Target, a DRTGG domain-containing protein from a Spirochaetales bacterium: MGVKITLQKVLETLEAESLIPDAPLERTLEYACASDLMSDVLTFSRPKSILLTGLVTPQTVRTAEVADLLAVCFVFGKEPTGETIRLAKETGIPLFRTPYSLFTASGMLYALGITSCRDSK

Starting nanobody: QVQLQESGGGLVQAGGSLRLSCAASGNISSRSFMGWYRQAPGKEREFVAGISSDGYTRYADSVKGRFTISRDNAKNTVYLQMNSLKPEDTAVYYCAVALIDRATHWIEDPYWGQGTQVTVSS

Predicted complex (target, then binder):
């Protein structure tokens, strides 16, 4: 049972920078998935989740599209490639980045009451 | 190259059922994620359901409890059983396949079908 939190509140908590204009700040989310392995994101994430990841390549955006993710937030302040940004604009996937590590960012969202992705059981 | 063929769409009364199929042909890698998406006129395409090669399923909230996704790995086919259909389910339904490299876990660009029309009348 998760708490629904606005994307704006999530981004403020993560001190996140938007990499694409016109982020849908008013949308709410309940789920997050944190992983650098996109096959696990496809399998275990929930629709409309925010993805926390260090993988800044275009495949992350393709994964978000197929998995129906709400947004992607890159950790460690990583800058995505130009191709990744271009694809995100084409597919309508909001991109952000946070200075925090994957573990820290995950813990911050967990403390807000956001529910993690599906466990393997 | 992967080619996708959807079938099973049609016209049905509210409360009725339909079963969609999507057969994938060509070279399917050892692992894949298969999904159903839909687009109603004037709306953006939305996720409906997805299934991993391991059998993990995912559903949009709007269809949870009414729709069931399944797959037959031997036939490279994914199915969508749609029960208790509502007029709001009217859309073109698309199949998609994302191939996963078994050794590296990289995701290839997804393949999309041409779509099949589902119309639910009240």
């Amino acid at each position: 049972m998760g708490v629904k939190i606005t994307l704006q509140k999530v981004l403020e908590t993560l001190e996140a920078e938007s990499l694409i204009p016109d982020a849908p700040l008013e949308r709410t989310l309940e789920y997050a998935c944190a992983s650098d392995l996109m096959s696990d994101v496809l399998t275990f994430s929930r629709p409309k989740s925010i993805l926390l990841t260090g993988l800044v390549t275009p495949q992350t955006v393709r994964t978000a599209e197929v998995a129906d993710l709400l947004a992607v937030c890159f950790v460690f302040g990583k800058e995505p490639t130009g191709e990744t940004i271009r694809l995100a604009k084409e597919t309508g996937i909001p991109l952000f980045r946070t200075p925090y590590s994957l573990f820290t960012a995950s813990g911050m969202l967990y403390a807000l009451g956001i529910t993690s992705c599906r466990d393997s059981k | 190259q992967v080619q996708l063929q959807e079938s099973g769409g049609g016209l049905v009364q509210a409360g009725g059922s339909l079963r969609l199929s999507c057969a994938a042909s060509g070279n399917i890698s050892s692992r894949s994620f298969m999904g159903w998406y839909r687009q109603a006129p004037g709306k953006e395409r939305e996720f409906v359901a997805g299934i991993s090669s391991d059998g993990y399923t995912r559903y949009a909230d709007s269809v949870k409890g009414r729709f069931t996704i399944s797959r037959d790995n031997a036939k490279n086919t994914v199915y969508l059983q749609m029960n208790s259909l509502k007029p709001e389910d009217t859309a073109v339904y698309y199949c998609a396949v994302a191939l996963i490299d078994r050794a590296t876990h990289w995701i290839e660009d997804p393949y999309w079908g041409q779509g099949t029309q589902v119309t639910v009348s009240s």

The site combined hydrophobic helix residues of the target (Met38, Leu42, Phe44, Val66), polar neighbours (Ser39, Gln59, Arg62, Glu65) and loops bearing Ser45, Pro47, Asp68 and Arg118. All structures and binding effects described here were computed, and none was measured. Residues are numbered sequentially along each chain, without an antibody scheme. Each variant was compared with the template, the best design up to that point.

The first variant changed Phe33 to Thr in the binder's CDR1, where the ring had rested on target Leu42 and Val66. The edit was predicted to be harmful. Threonine only grazed Leu42 and lost Val66, probably being too short to span the pair.

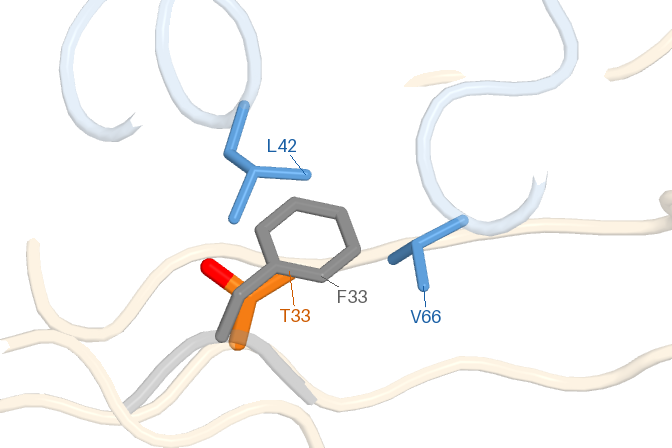
Phe33 to Thr beside Leu42 and Val66, with the old side chain gray, the new one orange and target residues blue. Each close-up shows one of several predicted models, with close polar atoms joined by dashes; the description keeps to bonds found in a majority of the models.

Two CDR2 edits came together, Tyr56 to Ser and Arg58 to Leu. The tyrosine had packed against target Thr43, Phe44 and Arg118 and hydrogen-bonded to the Ser120 backbone. The arginine had hydrogen-bonded to Ser45 and the Ala67 backbone and lain against Pro47. The modelled interface deteriorated sharply. No reliable pose emerged, plausibly because a broad ring and several hydrogen bonds were removed at once.

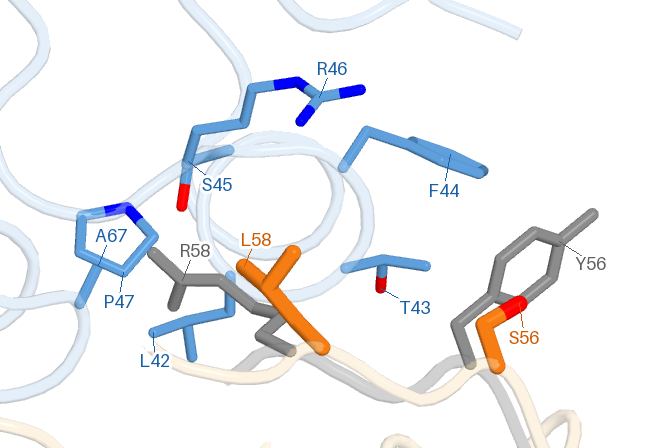
Tyr56 to Ser and Arg58 to Leu near target Thr43, Phe44, Ser45, Pro47 and Ala67.

In CDR3, Trp106 to Gln was paired with Ile107 to Val. The tryptophan had touched target Thr57 and Gln59, while the isoleucine had packed on Met38 and Leu42 and bonded through its backbone to Gln59. The pair was predicted to be helpful and entered the template. Valine kept the isoleucine's contacts, and glutamine retained Gln59. A smaller, polar residue may have suited that polar neighbour, although neither edit was tested alone.

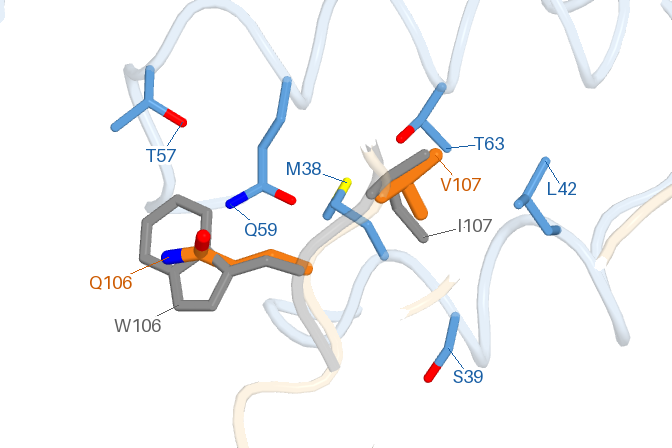
Trp106 to Gln and Ile107 to Val with target Met38, Leu42, Thr57 and Gln59.

Ile100 to Tyr replaced a CDR3 residue that lay against target Ser39 and Leu42. The edit was predicted to be harmless but brought no gain, so isoleucine stayed. Tyrosine touched only Ser39, suggesting that contact with Leu42 from this position mattered little.

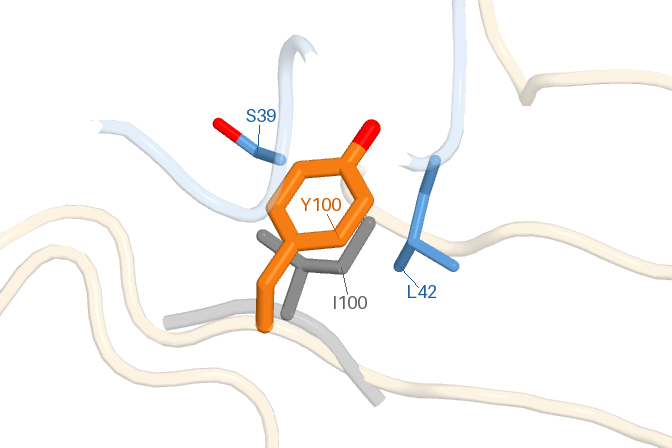
Ile100 to Tyr beside target Ser39 and Leu42.

Phe33 to Tyr added a hydroxyl to the binder ring covering target Leu42 and Val66. The modelled interface improved, and Tyr33 was carried forward. The ring kept both partners and made no new hydrogen bond to the target, so the contacts did not explain the gain.

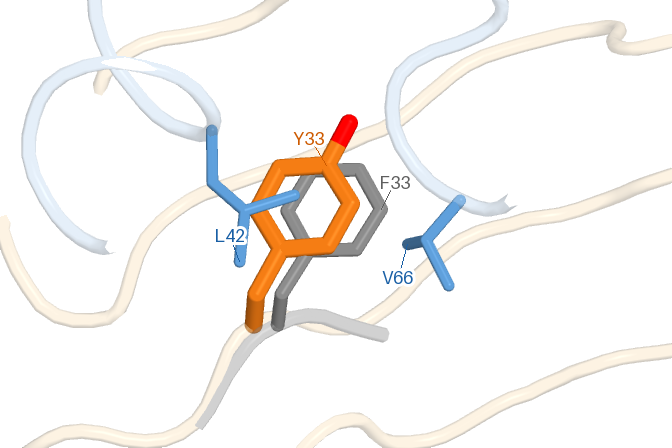
Phe33 to Tyr against target Leu42 and Val66.

The next variant combined Tyr33 to Val, at that same hydrophobic pair, with Tyr56 to Trp, where the ring had met target Thr43, Phe44, Arg118 and Ser120. Together they were predicted to be very harmful. Valine reached only Leu42. Tryptophan kept Thr43 and Phe44, bonding to the former's backbone, but lost Arg118 and Ser120, and neighbouring binder Thr57 and Arg58 also shed hydrogen bonds. Either thinner packing at 33 or a disturbed CDR2 could have been responsible.

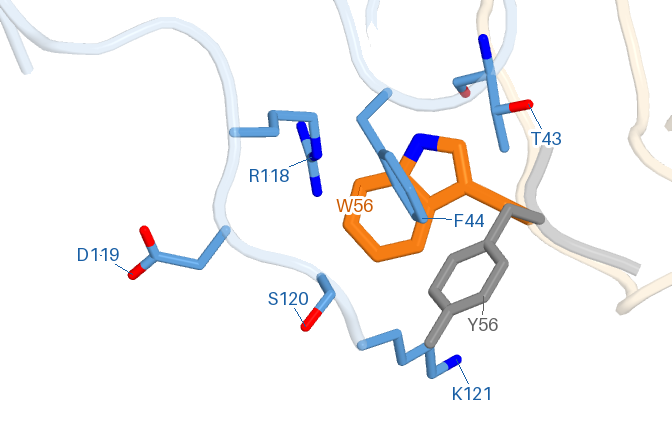
Tyr56 to Trp among target Thr43, Phe44, Arg118 and Ser120.

Ala98 to Gly removed a CDR3 methyl group that by then only brushed target Leu42 and Val66. The modelled interface deteriorated severely. Glycine made no lasting contact, but so small a loss hardly accounted for the result. Its flexibility may have loosened the base of the loop.

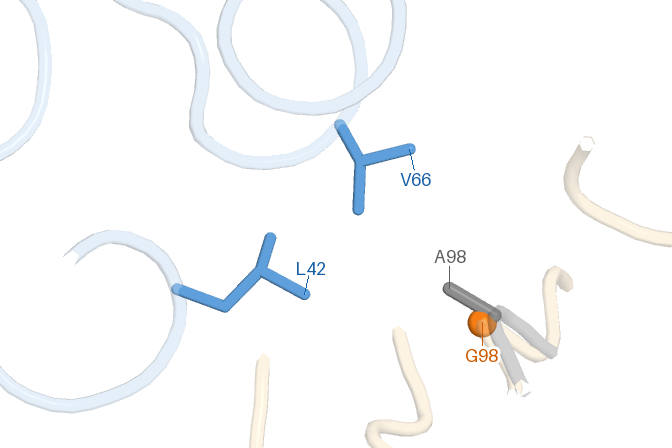
Ala98 to Gly near target Leu42 and Val66.

Ser52 to Gly in CDR2 accompanied Asp109 to Ile in CDR3. The serine had touched target Thr43, and the aspartate had formed a salt bridge with Arg62. This combination was predicted to be harmful. Glycine lost contact, isoleucine scarcely reached Arg62, and binder Tyr56 came away from Thr43, Phe44 and Ser120. The missing charge pair and the weakened CDR2 packing were both plausible causes.

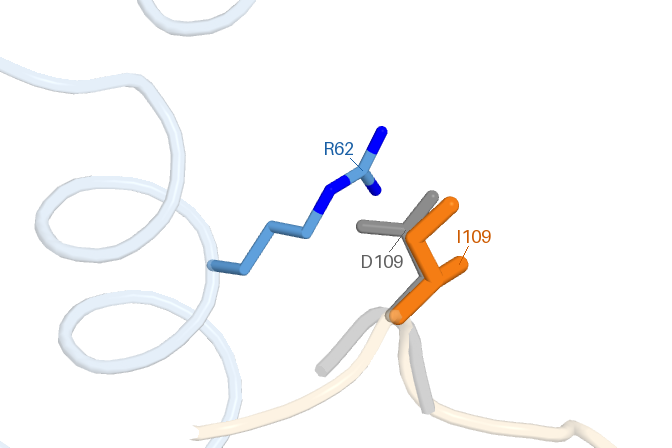
Asp109 to Ile beside target Arg62.

Tyr59 to Asp altered a CDR2 residue in marginal contact with target Pro47. The modelled interface was essentially unchanged, and the template was kept. Aspartate was equally peripheral, which probably explained the tolerance for such different chemistry.

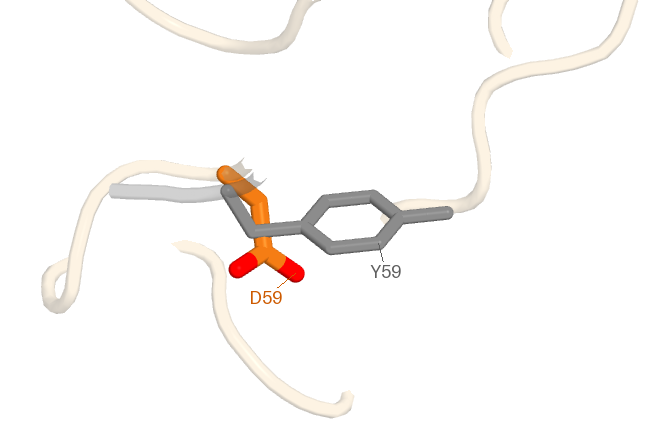
Tyr59 to Asp, with no target residue close enough to be drawn.

Tyr33 to Leu put an aliphatic side chain in place of the binder ring on target Leu42 and Val66. The predicted effect was strongly harmful. Leucine touched both and also Ala67, and salt bridges appeared elsewhere, but binder Phe47 lost Pro47 and Tyr56 lost Thr43 and Phe44. Taken with threonine and valine, this suggested that a flat aromatic ring seated the binder in a way that smaller, branched residues could not.

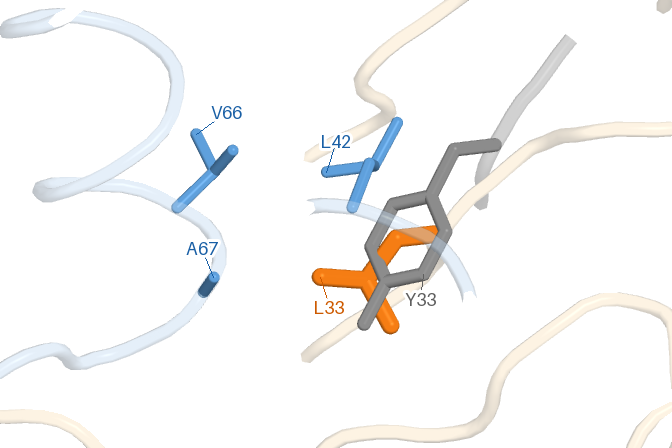
Tyr33 to Leu with target Leu42, Val66 and Ala67.

Arg58 to Tyr exchanged the CDR2 side chain that hydrogen-bonded to target Ser45 and the Ala67 backbone and packed on Pro47. The modelled interface deteriorated greatly, and the template remained as it was. As in the variant carrying leucine here, no dependable pose was found. A bulky, rigid ring may have been unable to meet the loop's backbone groups.

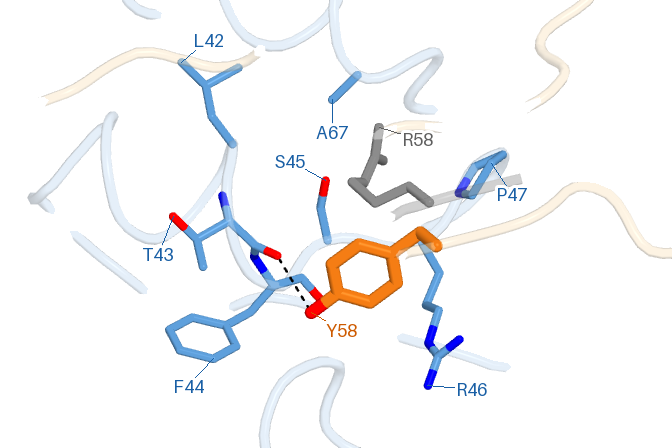
Arg58 to Tyr near target Ser45, Pro47 and Ala67.

Thr104 to Ala and Pro110 to Arg were made together in CDR3. The threonine had grazed target Leu37, and the proline had rested on Arg62 and Val66. The pair was predicted to be highly harmful. The binder adopted a different pose, with Ala104 making no stable contact and Arg110 pairing with target Glu90. A long, positive side chain was probably a poor fit beside Arg62, though its effect was not isolated.

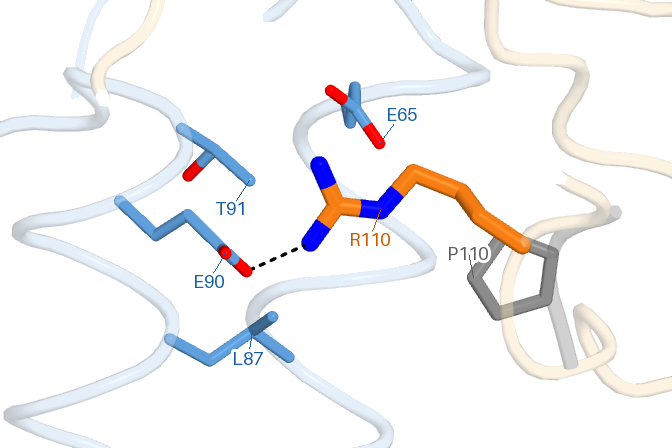
Pro110 to Arg near target Glu65 and Glu90, with the old binder laid onto the new pose.

Pro110 to Thr changed the same binder contact with target Arg62 and Val66. This edit was predicted to be helpful and joined the template. Threonine preserved both contacts. In the binder framework, Glu44 gained salt bridges to target Arg27 and Lys48, and the Phe47 backbone bonded to Asp68, while Tyr56 and Arg58 gave up some contacts. A compact residue free of proline's constraint may have let the framework settle closer.

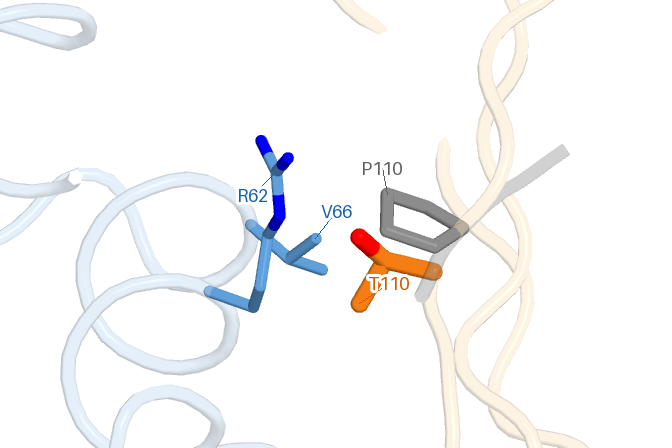
Pro110 to Thr against target Arg62 and Val66.

Asp54 to Glu lengthened a CDR2 side chain that had no persistent target contact. The edit was predicted to be neutral and was not retained. Glutamate made no steady contact either, consistent with a position outside the interface.

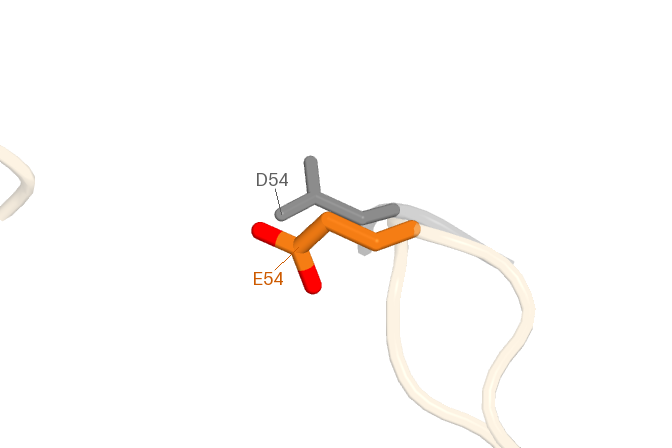
Asp54 to Glu, with no target residue near enough to be shown.

Arg58 to Asn in CDR2 was combined with His105 to Lys in CDR3. The arginine by then packed on target Thr43 and bonded to the Ser45 backbone. The histidine lay on Leu37, with backbone hydrogen bonds to Met38 and Ser39. The modelled interface improved, and both edits were kept. Asparagine retained the Ser45 bond and added packing and a hydrogen bond with Arg118, while lysine kept Leu37 and Ser39. A small, neutral amide may have supplied the hydrogen bonding that leucine and tyrosine could not, without placing a positive charge near Arg118, but the two edits could not be credited separately.

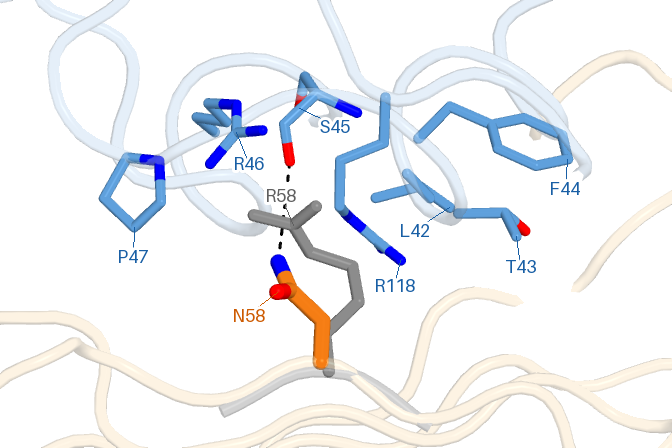
Arg58 to Asn with target Thr43, Ser45 and Arg118.

This variant was the best overall, with a confidently modelled interface predicted to be far better than the starting one. It carried Tyr33, Asn58, Lys105, Gln106, Val107 and Thr110.

Final nanobody: QVQLQESGGGLVQAGGSLRLSCAASGNISSRSYMGWYRQAPGKEREFVAGISSDGYTNYADSVKGRFTISRDNAKNTVYLQMNSLKPEDTAVYYCAVALIDRATKQVEDTYWGQGTQVTVSS

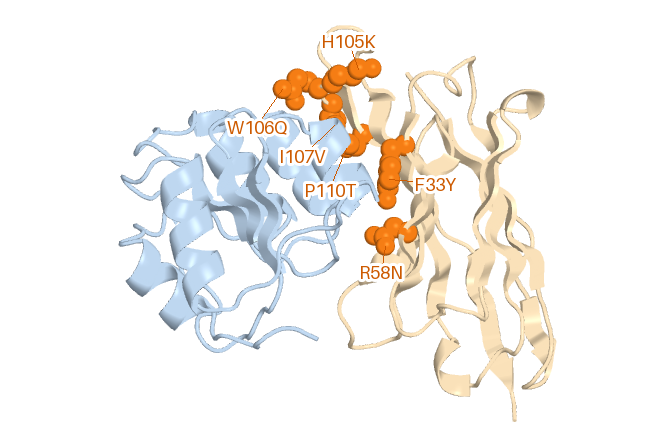
The final complex, with the target pale blue, the binder pale orange and side chains that differ from the start as orange spheres.

For this target, the predictions favored an aromatic ring at binder position 33, preferably tyrosine, over target Leu42 and Val66, with Ala98 retained nearby. In CDR2 they favored keeping Tyr56 on Thr43, Phe44 and Arg118, and a polar hydrogen-bond donor such as asparagine at 58 for the Ser45 backbone. The preferred CDR3 ran backbone and side-chain hydrogen bonds from Lys105 and Gln106 to target residues 36 to 39, set hydrophobic Val107 on Met38 and Leu42, and met Arg62 with acidic Asp109 and compact Thr110. The framework added charge pairs, from binder Glu44 to target Arg27 and Lys48 and from binder Arg45 to target Glu65. Binder positions 54, 59 and 100 tolerated the substitutions tried. The predictions argued against small or aliphatic residues at 33, tyrosine at 58 and glycine at 98 and, less certainly because these edits came in pairs, against leucine at 58, replacing Tyr56, removing the charge at 109 or placing arginine at 110.